# Reading a nanobody interface on a NifU domain

A methionine on one of the target's helices lies at the heart of this site, where aromatic side chains from a nanobody gather around it. The target is the NIF system FeS cluster assembly NifU C-terminal domain-containing protein from a Deltaproteobacteria bacterium. All structures here are modelled, and every verdict on binding is computed from them rather than measured.

Target sequence: MTATADGVVDQVVSQFNEIVKPDGGSVSFVSANDGILRVRYAPGKNEECETCVMTPEALAGMIKDMVMTLDPSITDVEVQS

Starting nanobody: QVQLQESGGGLVQPGGSLRLSCAASGSSPYRISEGWYRQAPGKQREQVATIFFNGYLKYADSVKGRFTISRDNAKNTVYLQMNSLKPEDTAVYYCNAYDFILGGPPLESWGQGTQVTVSS

Structure prediction before any mutation:
């Protein structure tokens, strides 16, 4: 986690993890190679509000937009579910 | 130091409409999301609608199709248009915002709430 241990990628992943927690989800760092950030997303379940659970595609887009603003060396984000 | 101020609550008949506003002030360089929660007496606070910085929208199942969240970036204000209101929508509605913070956890901000009462 070179970029994530002391850098903005780890902070972005960690803060999105906090944002999905109320829906029962979690996000964790997997790898960052060749400009591609890979994260694992467990969407969780929210039986009170199924549409409150972010799709992997929506999460990837949000993480990508935030992380690229803060670390331009990241050019794409892939989500593993 | 983000302050959120709700307005627009009130008493309305079933089937009526209200528009809530949430004006944000203070410094917030990296907004992640803004949204609305509500809490009825004796119930837990529940998510109603959220708008993310990239335009992604979330709605509670109970309000989908009736409520619309939107944002006016020039005014730093988020709106909740509530149509076809029902007695079960009666609650205090809270505005909420999440901000990305370098060197810390995300900053979660809340307004003080505005009462919406739907009664015949």
């Amino acid at each position: 986690m070179t970029a994530t241990a002391d850098g903005v990628v780890d902070q972005v992943v960690s803060q999105f993890n906090e944002i999905v927690k109320p829906d029962g989800g979690s996000v964790s760092f997997v790898s960052a190679n060749d400009g591609i950030l890979r994260v694992r997303y467990a969407p969780g379940k929210n039986e009170e509000c199924e549409t409150c659970v972010m799709t992997p595609e929506a999460l990837a887009g949000m993480i990508k937009d935030m992380v690229m603003t803060l670390d331009p060396s990241i050019t794409d984000v892939e989500v593993q579910s | 130091q983000v302050q959120l101020q709700e307005s627009g609550g009130g008493l309305v008949q079933p089937g009526g409409s209200l528009r809530l506003s949430c004006a944000a002030s203070g410094s917030s360089p990296y907004r992640i999301s803004e949204g609305w929660y509500r809490q009825a007496p004796g119930k837990q606070r529940e998510q109603v609608a959220t708008i993310f910085f990239n335009g992604y929208l979330k709605y509670a199942d109970s309000v989908k199709g009736r409520f619309t969240i939107s944002r006016d970036n020039a005014k730093n204000t988020v709106y909740l248009q509530m149509n076809s209101l029902k007695p079960e929508d009666t609650a205090v509605y809270y505005c909420n915002a999440y901000d990305f913070i370098l060197g810390g956890p995300p900053l979660e901000s809340w307004g003080q709430g505005t009462q919406v009462t739907v009664s015949s």

Residues are numbered sequentially along each chain, not by an antibody scheme. Each candidate alters the best design so far, initially the starting nanobody, and is compared with it.

## The helical face and its margins

The first candidate has glutamate in place of Phe53, alanine in place of Phe100 and aspartate in place of Gly104, and its predicted binding is far weaker. No reliable complex emerges. Both phenylalanines ordinarily cover the target's Met66, with Phe53 also on Met62 and Phe100 on Val12 and Leu70. Stripping that cover while adding charge plausibly costs hydrophobic burial.

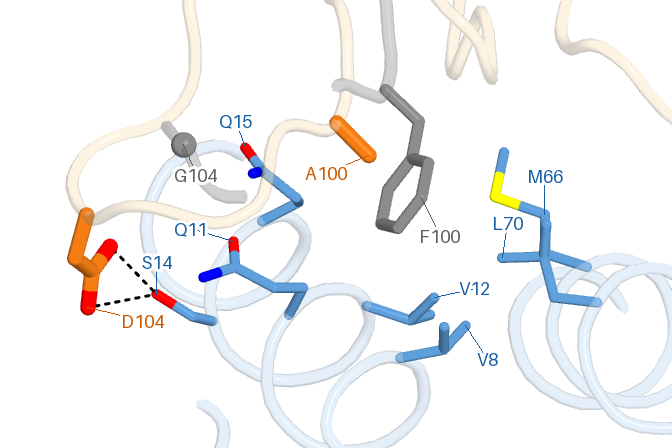
Alanine for Phe100 and aspartate for Gly104 near target Gln11, Gln15 and Met66, with old side chains gray, new ones orange and target residues blue. Dashes in these pictures mark polar contacts in a single prediction; only those that persist from model to model count as bonds in the text.

The model says that leucine in place of Phe52, with arginine in place of Lys58, weakens the interface. Phe52 rests on the target's Met54 and Met62, while Lys58 forms a salt bridge to target Asp23 and a hydrogen bond to the Cys52 backbone. Their replacements cannot be placed with confidence, leaving the cause open.

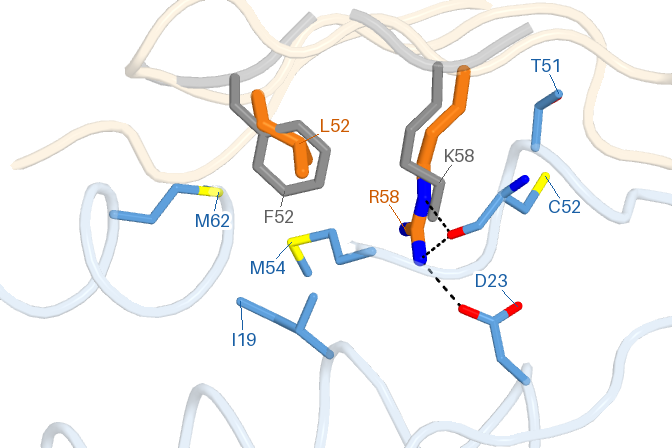
Leucine for Phe52 and arginine for Lys58, with target Asp23, Cys52, Met54 and Met62.

Phenylalanine in place of Tyr30, arginine in place of Gly104 and leucine in place of Pro106 are together expected to raise affinity greatly. Lacking the hydroxyl, ring 30 stays on the target's Met66 and trades Leu70 for Thr69. The backbone at 104 adds a hydrogen bond to target Gln11, Leu106 keeps proline's partners, and the binder's Leu102 now reaches target Val8. The third binding loop, CDR3, may be better seated, though no single change can take the credit. All three are carried forward.

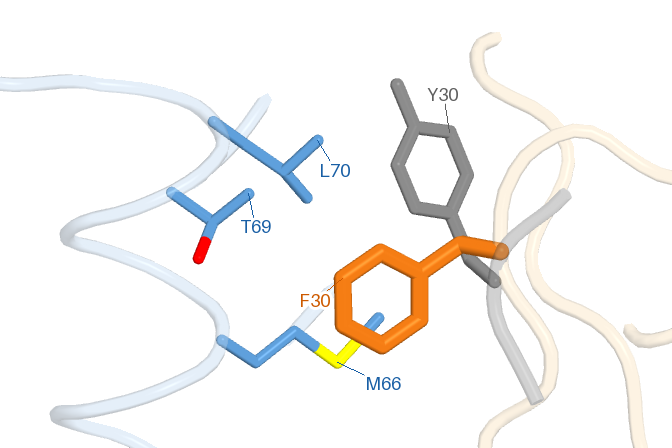
Phenylalanine for Tyr30, with target Met66, Thr69 and Leu70.

With tyrosine in place of Ile32 and threonine in place of Leu102, the binder is predicted to fall far behind the best design so far. Its position on the target becomes uncertain. Ile32 lies against the target's Ile19 and Met66, where a ring may be too bulky, and threonine offers Val8 less nonpolar surface than leucine does.

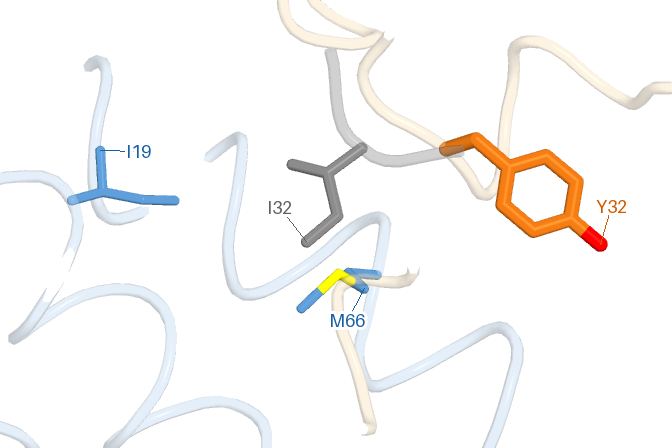
Tyrosine for Ile32, with target Ile19 and Met66.

## Around the target's methionines

Introducing tryptophan in place of Tyr56 and glutamine in place of Tyr98 raises predicted binding. The indole retains the target's Met54, Ala58 and Met62 and extends to Val53. Tyr98 has no lasting contact, and Gln98 only grazes target Ile19, so the broader ring is the likelier contributor. Both changes stay.

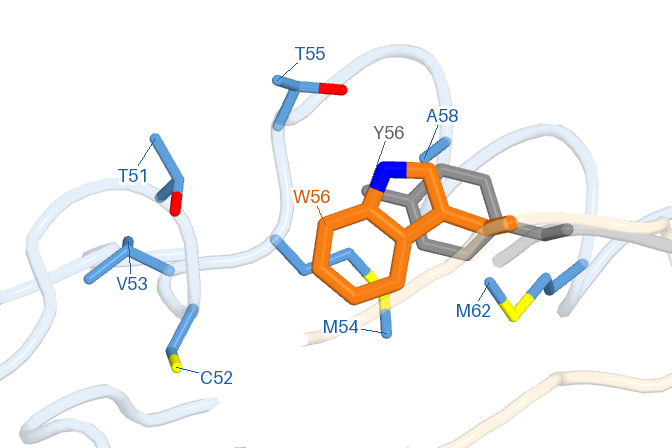
Tryptophan for Tyr56, with target Val53, Met54, Ala58 and Met62.

If the binder takes tyrosine in place of Phe53, alanine in place of Gly103 and isoleucine in place of Arg104, modelled binding weakens sharply. Tyr53 gains a hydrogen bond to the backbone of target Met62, but the binder's Trp56 loses touch with that methionine. The backbone bonds at 103 and 104 persist, so the contacts hardly account for so large a drop.

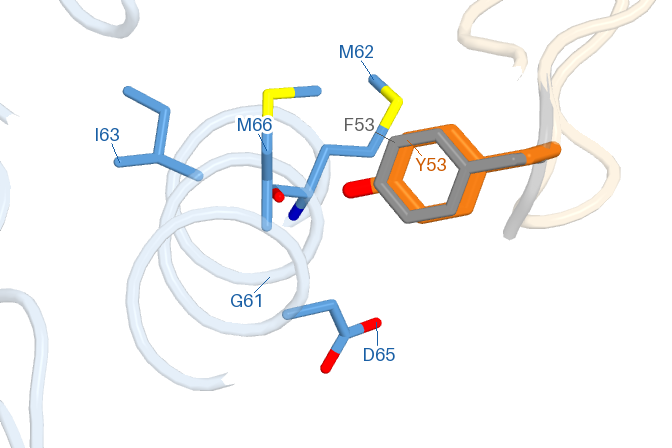
Tyrosine for Phe53, with target Met62 and Asp65.

For arginine in place of Trp56 and tryptophan in place of Phe100, the computed result is a large loss of binding. Arg56 keeps the target's Met62 but gives up Val53, Met54 and Ala58. Trp100 loses target Val12, and the binder's Leu102 leaves Val8. A new hydrogen bond from Asn54 to target Asp65 apparently cannot repay the lost nonpolar contact.

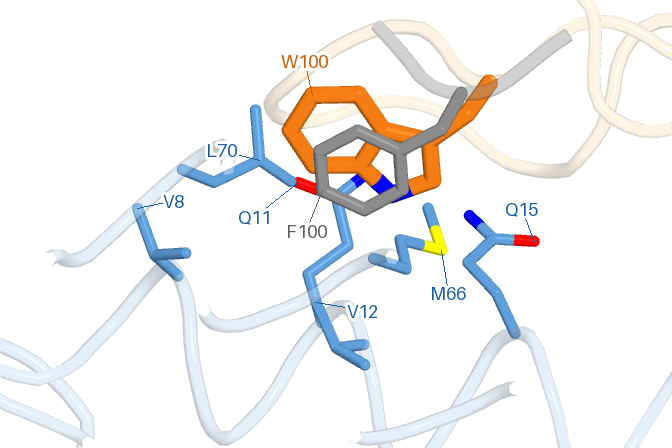
Tryptophan for Phe100, with target Val8, Val12, Met66 and Leu70.

Methionine in place of Phe52, with serine in place of Leu106, strengthens the interface according to the model. Met52 keeps the target's Ile19 and Met62 but releases Met54, while Ser106 only brushes Gln15. The binder's Trp56 exchanges target Val53 for Thr55 and hydrogen-bonds to the Thr51 backbone. A flexible chain at 52 may let the indole settle. The pair joins the best design so far.

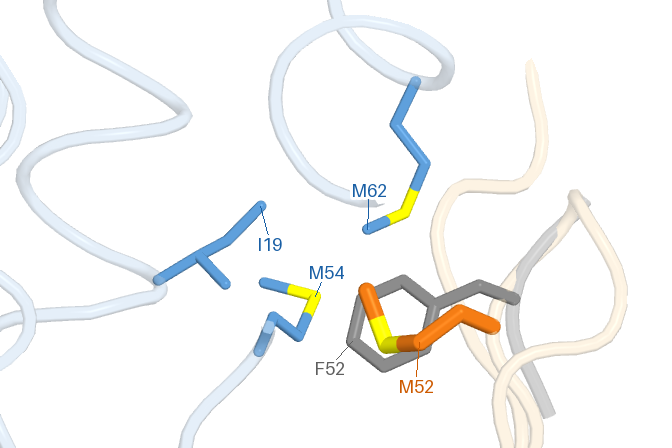
Methionine for Phe52, with target Ile19, Met54 and Met62.

Histidine in place of Asn54 and arginine in place of Tyr59 are expected to lower affinity. His54 keeps the target's Met62, adds Gly61 and hydrogen-bonds to Asp65, while Arg59 preserves the backbone bond to Thr51. The binder's Glu46 also comes near target Glu48, and repulsion might offset these gains.

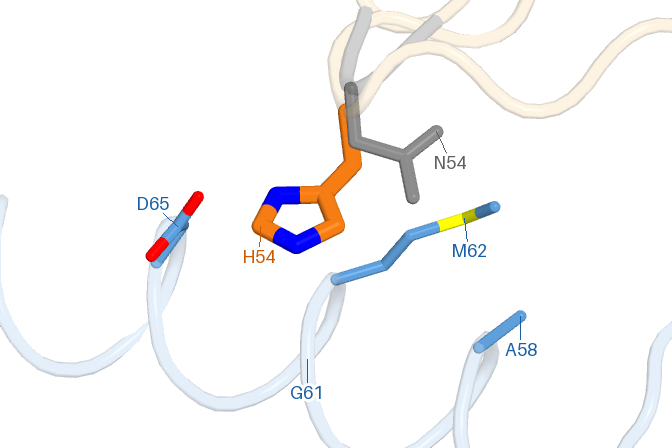
Histidine for Asn54, with target Gly61, Met62 and Asp65.

## The cysteine loop and the glutamine edge

Carrying histidine in place of Tyr59, asparagine in place of Leu102 and alanine in place of Gly103, the binder is predicted to trail the best design so far badly. The model finds no dependable arrangement. Positions 59 and 103 normally bond through their backbones, whereas Leu102 meets target Val8 with a nonpolar side chain that asparagine imitates poorly.

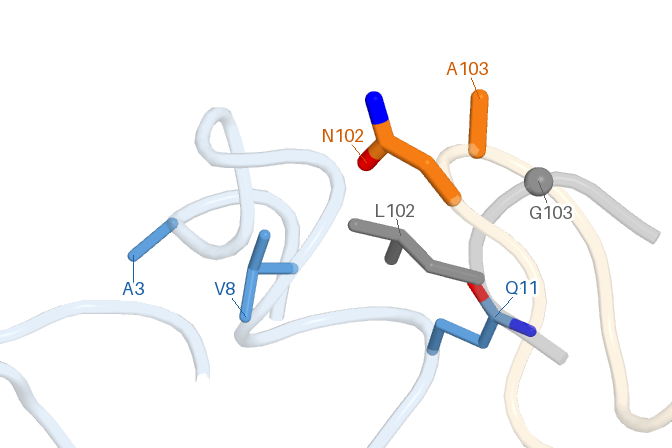
Asparagine for Leu102 and alanine for Gly103, with target Val8 and Gln11.

Introducing serine in place of Leu57 and leucine in place of Lys58 lowers computed binding steeply. Position 57 has little contact to lose. Lys58, however, stretches along the target's Thr51, Cys52 and Met54, and the shorter, branched leucine reaches only Cys52. The bonds from the binder's Trp56 and Tyr59 to Thr51 vanish too.

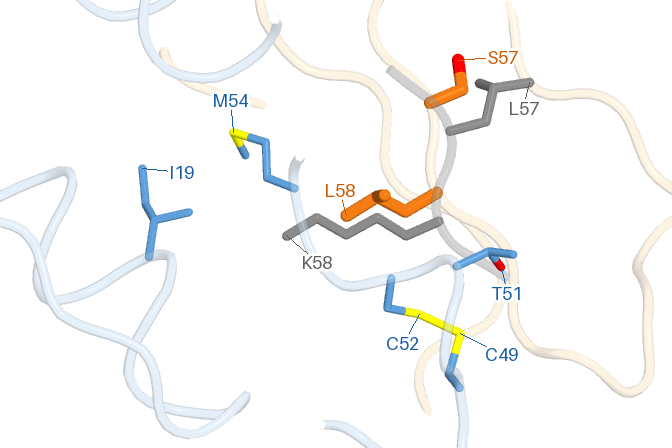
Serine for Leu57 and leucine for Lys58, with target Thr51, Cys52 and Met54.

If arginine is introduced in place of Tyr59 and histidine in place of Gly103, predicted binding stays about the same. The backbone bonds to the target's Thr51 and Gln11 survive, as suits contacts that need no particular side chain. Neither change is kept. This tolerance of Arg59 casts some suspicion on His54 in the earlier pairing.

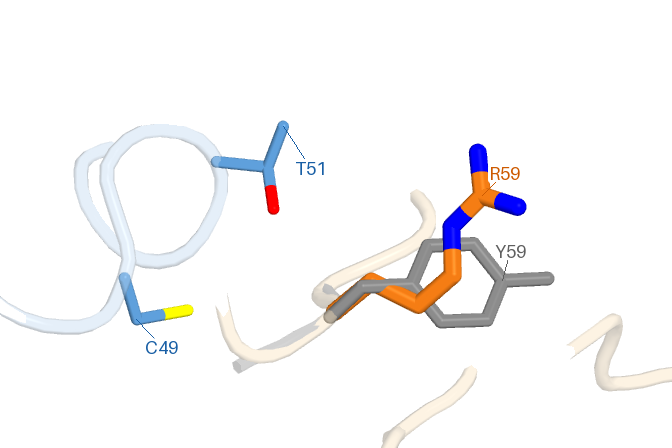
Arginine for Tyr59, with target Cys49 and Thr51.

When leucine in place of Lys58 is examined with tyrosine in place of Arg104, the prediction is a heavy loss of binding. Tyr104 keeps the backbone bond to target Gln11 and adds contact with Met1. Leu58 again reaches only target Cys52, and Trp56 again loses Thr51 and Thr55. The repetition suggests that lysine's long chain supports this whole patch.

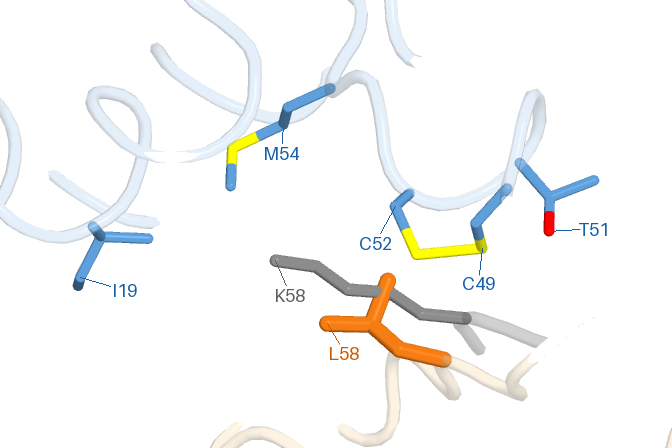
Leucine for Lys58, with target Thr51, Cys52 and Met54.

The model says that isoleucine in place of each of Tyr59, Gln98 and Arg104 leaves the interface about as strong. Backbone bonds to the target's Thr51 and Gln11 remain, and position 98 stays marginal. The candidate is not adopted, but it suggests that arginine's charge at 104 is dispensable.

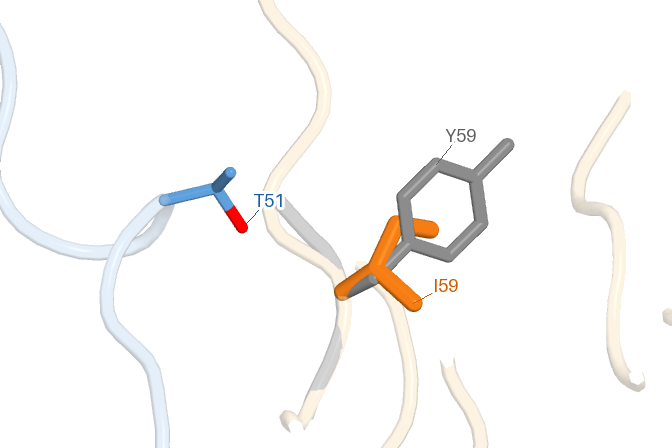
Isoleucine for Tyr59, with target Thr51.

## The nonpolar flanks

Isoleucine in place of Phe30 and leucine in place of Gly103 are expected to reduce affinity greatly. Ile30 touches the target's Leu70 but abandons Met66 and Thr69, and the binder's Met52 loses target Ile19. Leu103 maintains its backbone bond, which points tentatively to the missing ring.

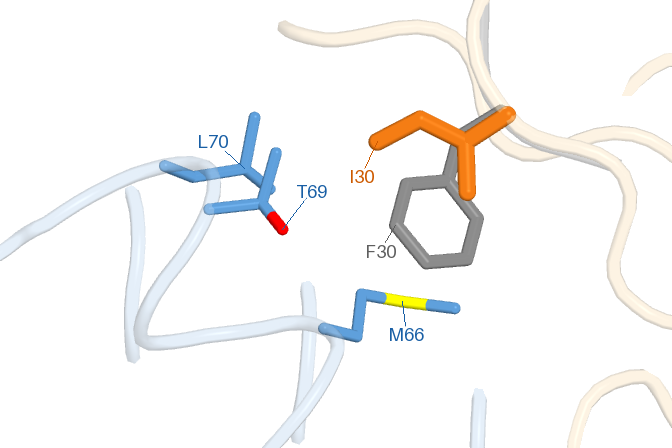
Isoleucine for Phe30, with target Met66, Thr69 and Leu70.

With leucine in place of Met52, isoleucine in place of Leu57 and tyrosine in place of Leu102, the binder is predicted to lag far behind the best design so far. Leu52 holds the target's Met62 but not Ile19, Ile57 makes no lasting contact, and Tyr102 adds Gly7 to Val8. The binder's Phe53 loses target Asp65 and Met66, and Trp56 loses its hydrogen bond. Branching at 52 may unsettle these neighbours.

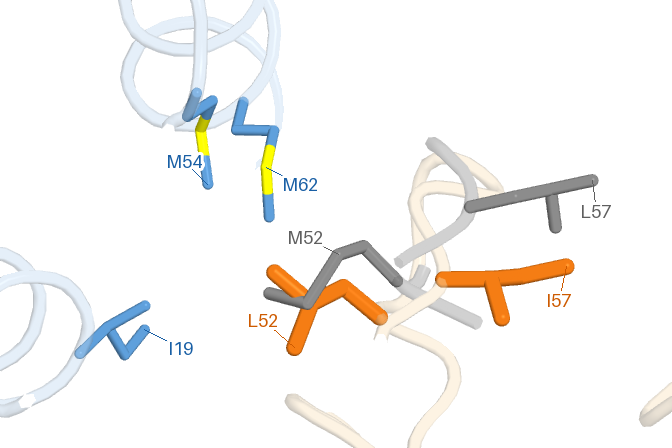
Leucine for Met52 and isoleucine for Leu57, with target Ile19, Met54 and Met62.

Introducing isoleucine in place of Phe30 and leucine in place of Trp56 cuts predicted binding severely. No trustworthy complex results. Both changes remove broad rings, and leucine cannot donate the indole's likely hydrogen bond to the backbone of target Thr51.

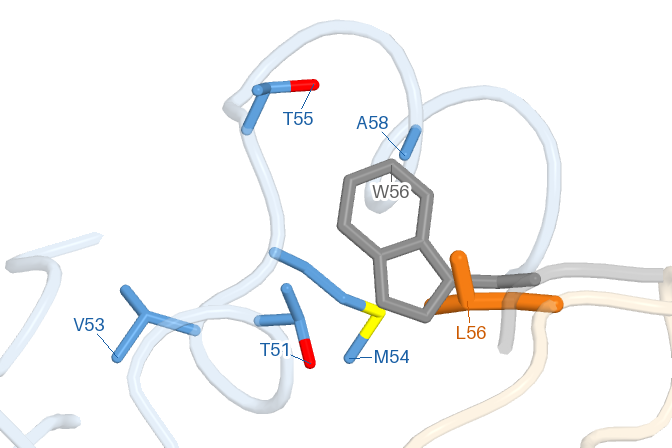
Leucine for Trp56, with target Thr51, Met54, Thr55 and Ala58.

## What the site asks of a binder

The best design overall carries Phe30, Met52, Trp56, Gln98, Arg104 and Ser106. It is predicted to bind far better than the starting nanobody, through a confidently modelled interface.

Final nanobody: QVQLQESGGGLVQPGGSLRLSCAASGSSPFRISEGWYRQAPGKQREQVATIMFNGWLKYADSVKGRFTISRDNAKNTVYLQMNSLKPEDTAVYYCNAQDFILGRPSLESWGQGTQVTVSS

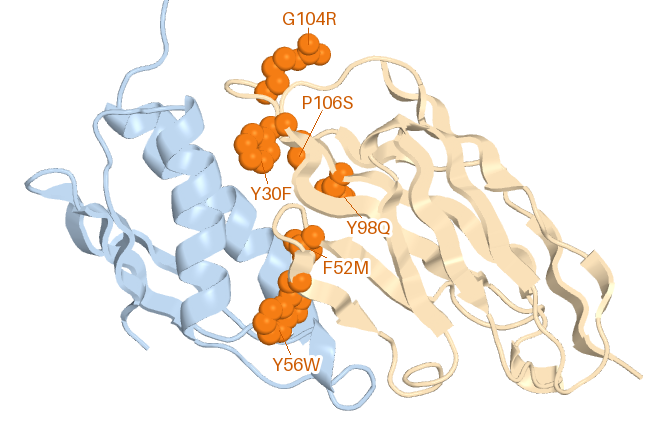
The whole final complex, with the target pale blue, the binder pale orange and side chains that differ from the start as orange spheres.

The predictions favor nonpolar cover for the target's helices: phenylalanines at binder positions 30, 53 and 100 around Met66, a flexible methionine at 52 against Ile19 and Met62, and leucine at 102 on Val8. Along the target's stretch from Thr51 to Ala58, they favor tryptophan at 56 and an unbranched lysine at 58. Binder positions 59, 103 and 104 bond through the backbone and accept some quite different side chains.

Because changes come in groups, the cautions are inferences. The predictions argue against removing the rings at 30, 53, 56 or 100, putting leucine at 52 or 58, enlarging Ile32 or Phe100, and placing small polar residues at 102. They also discourage trading nonpolar packing for an extra hydrogen bond.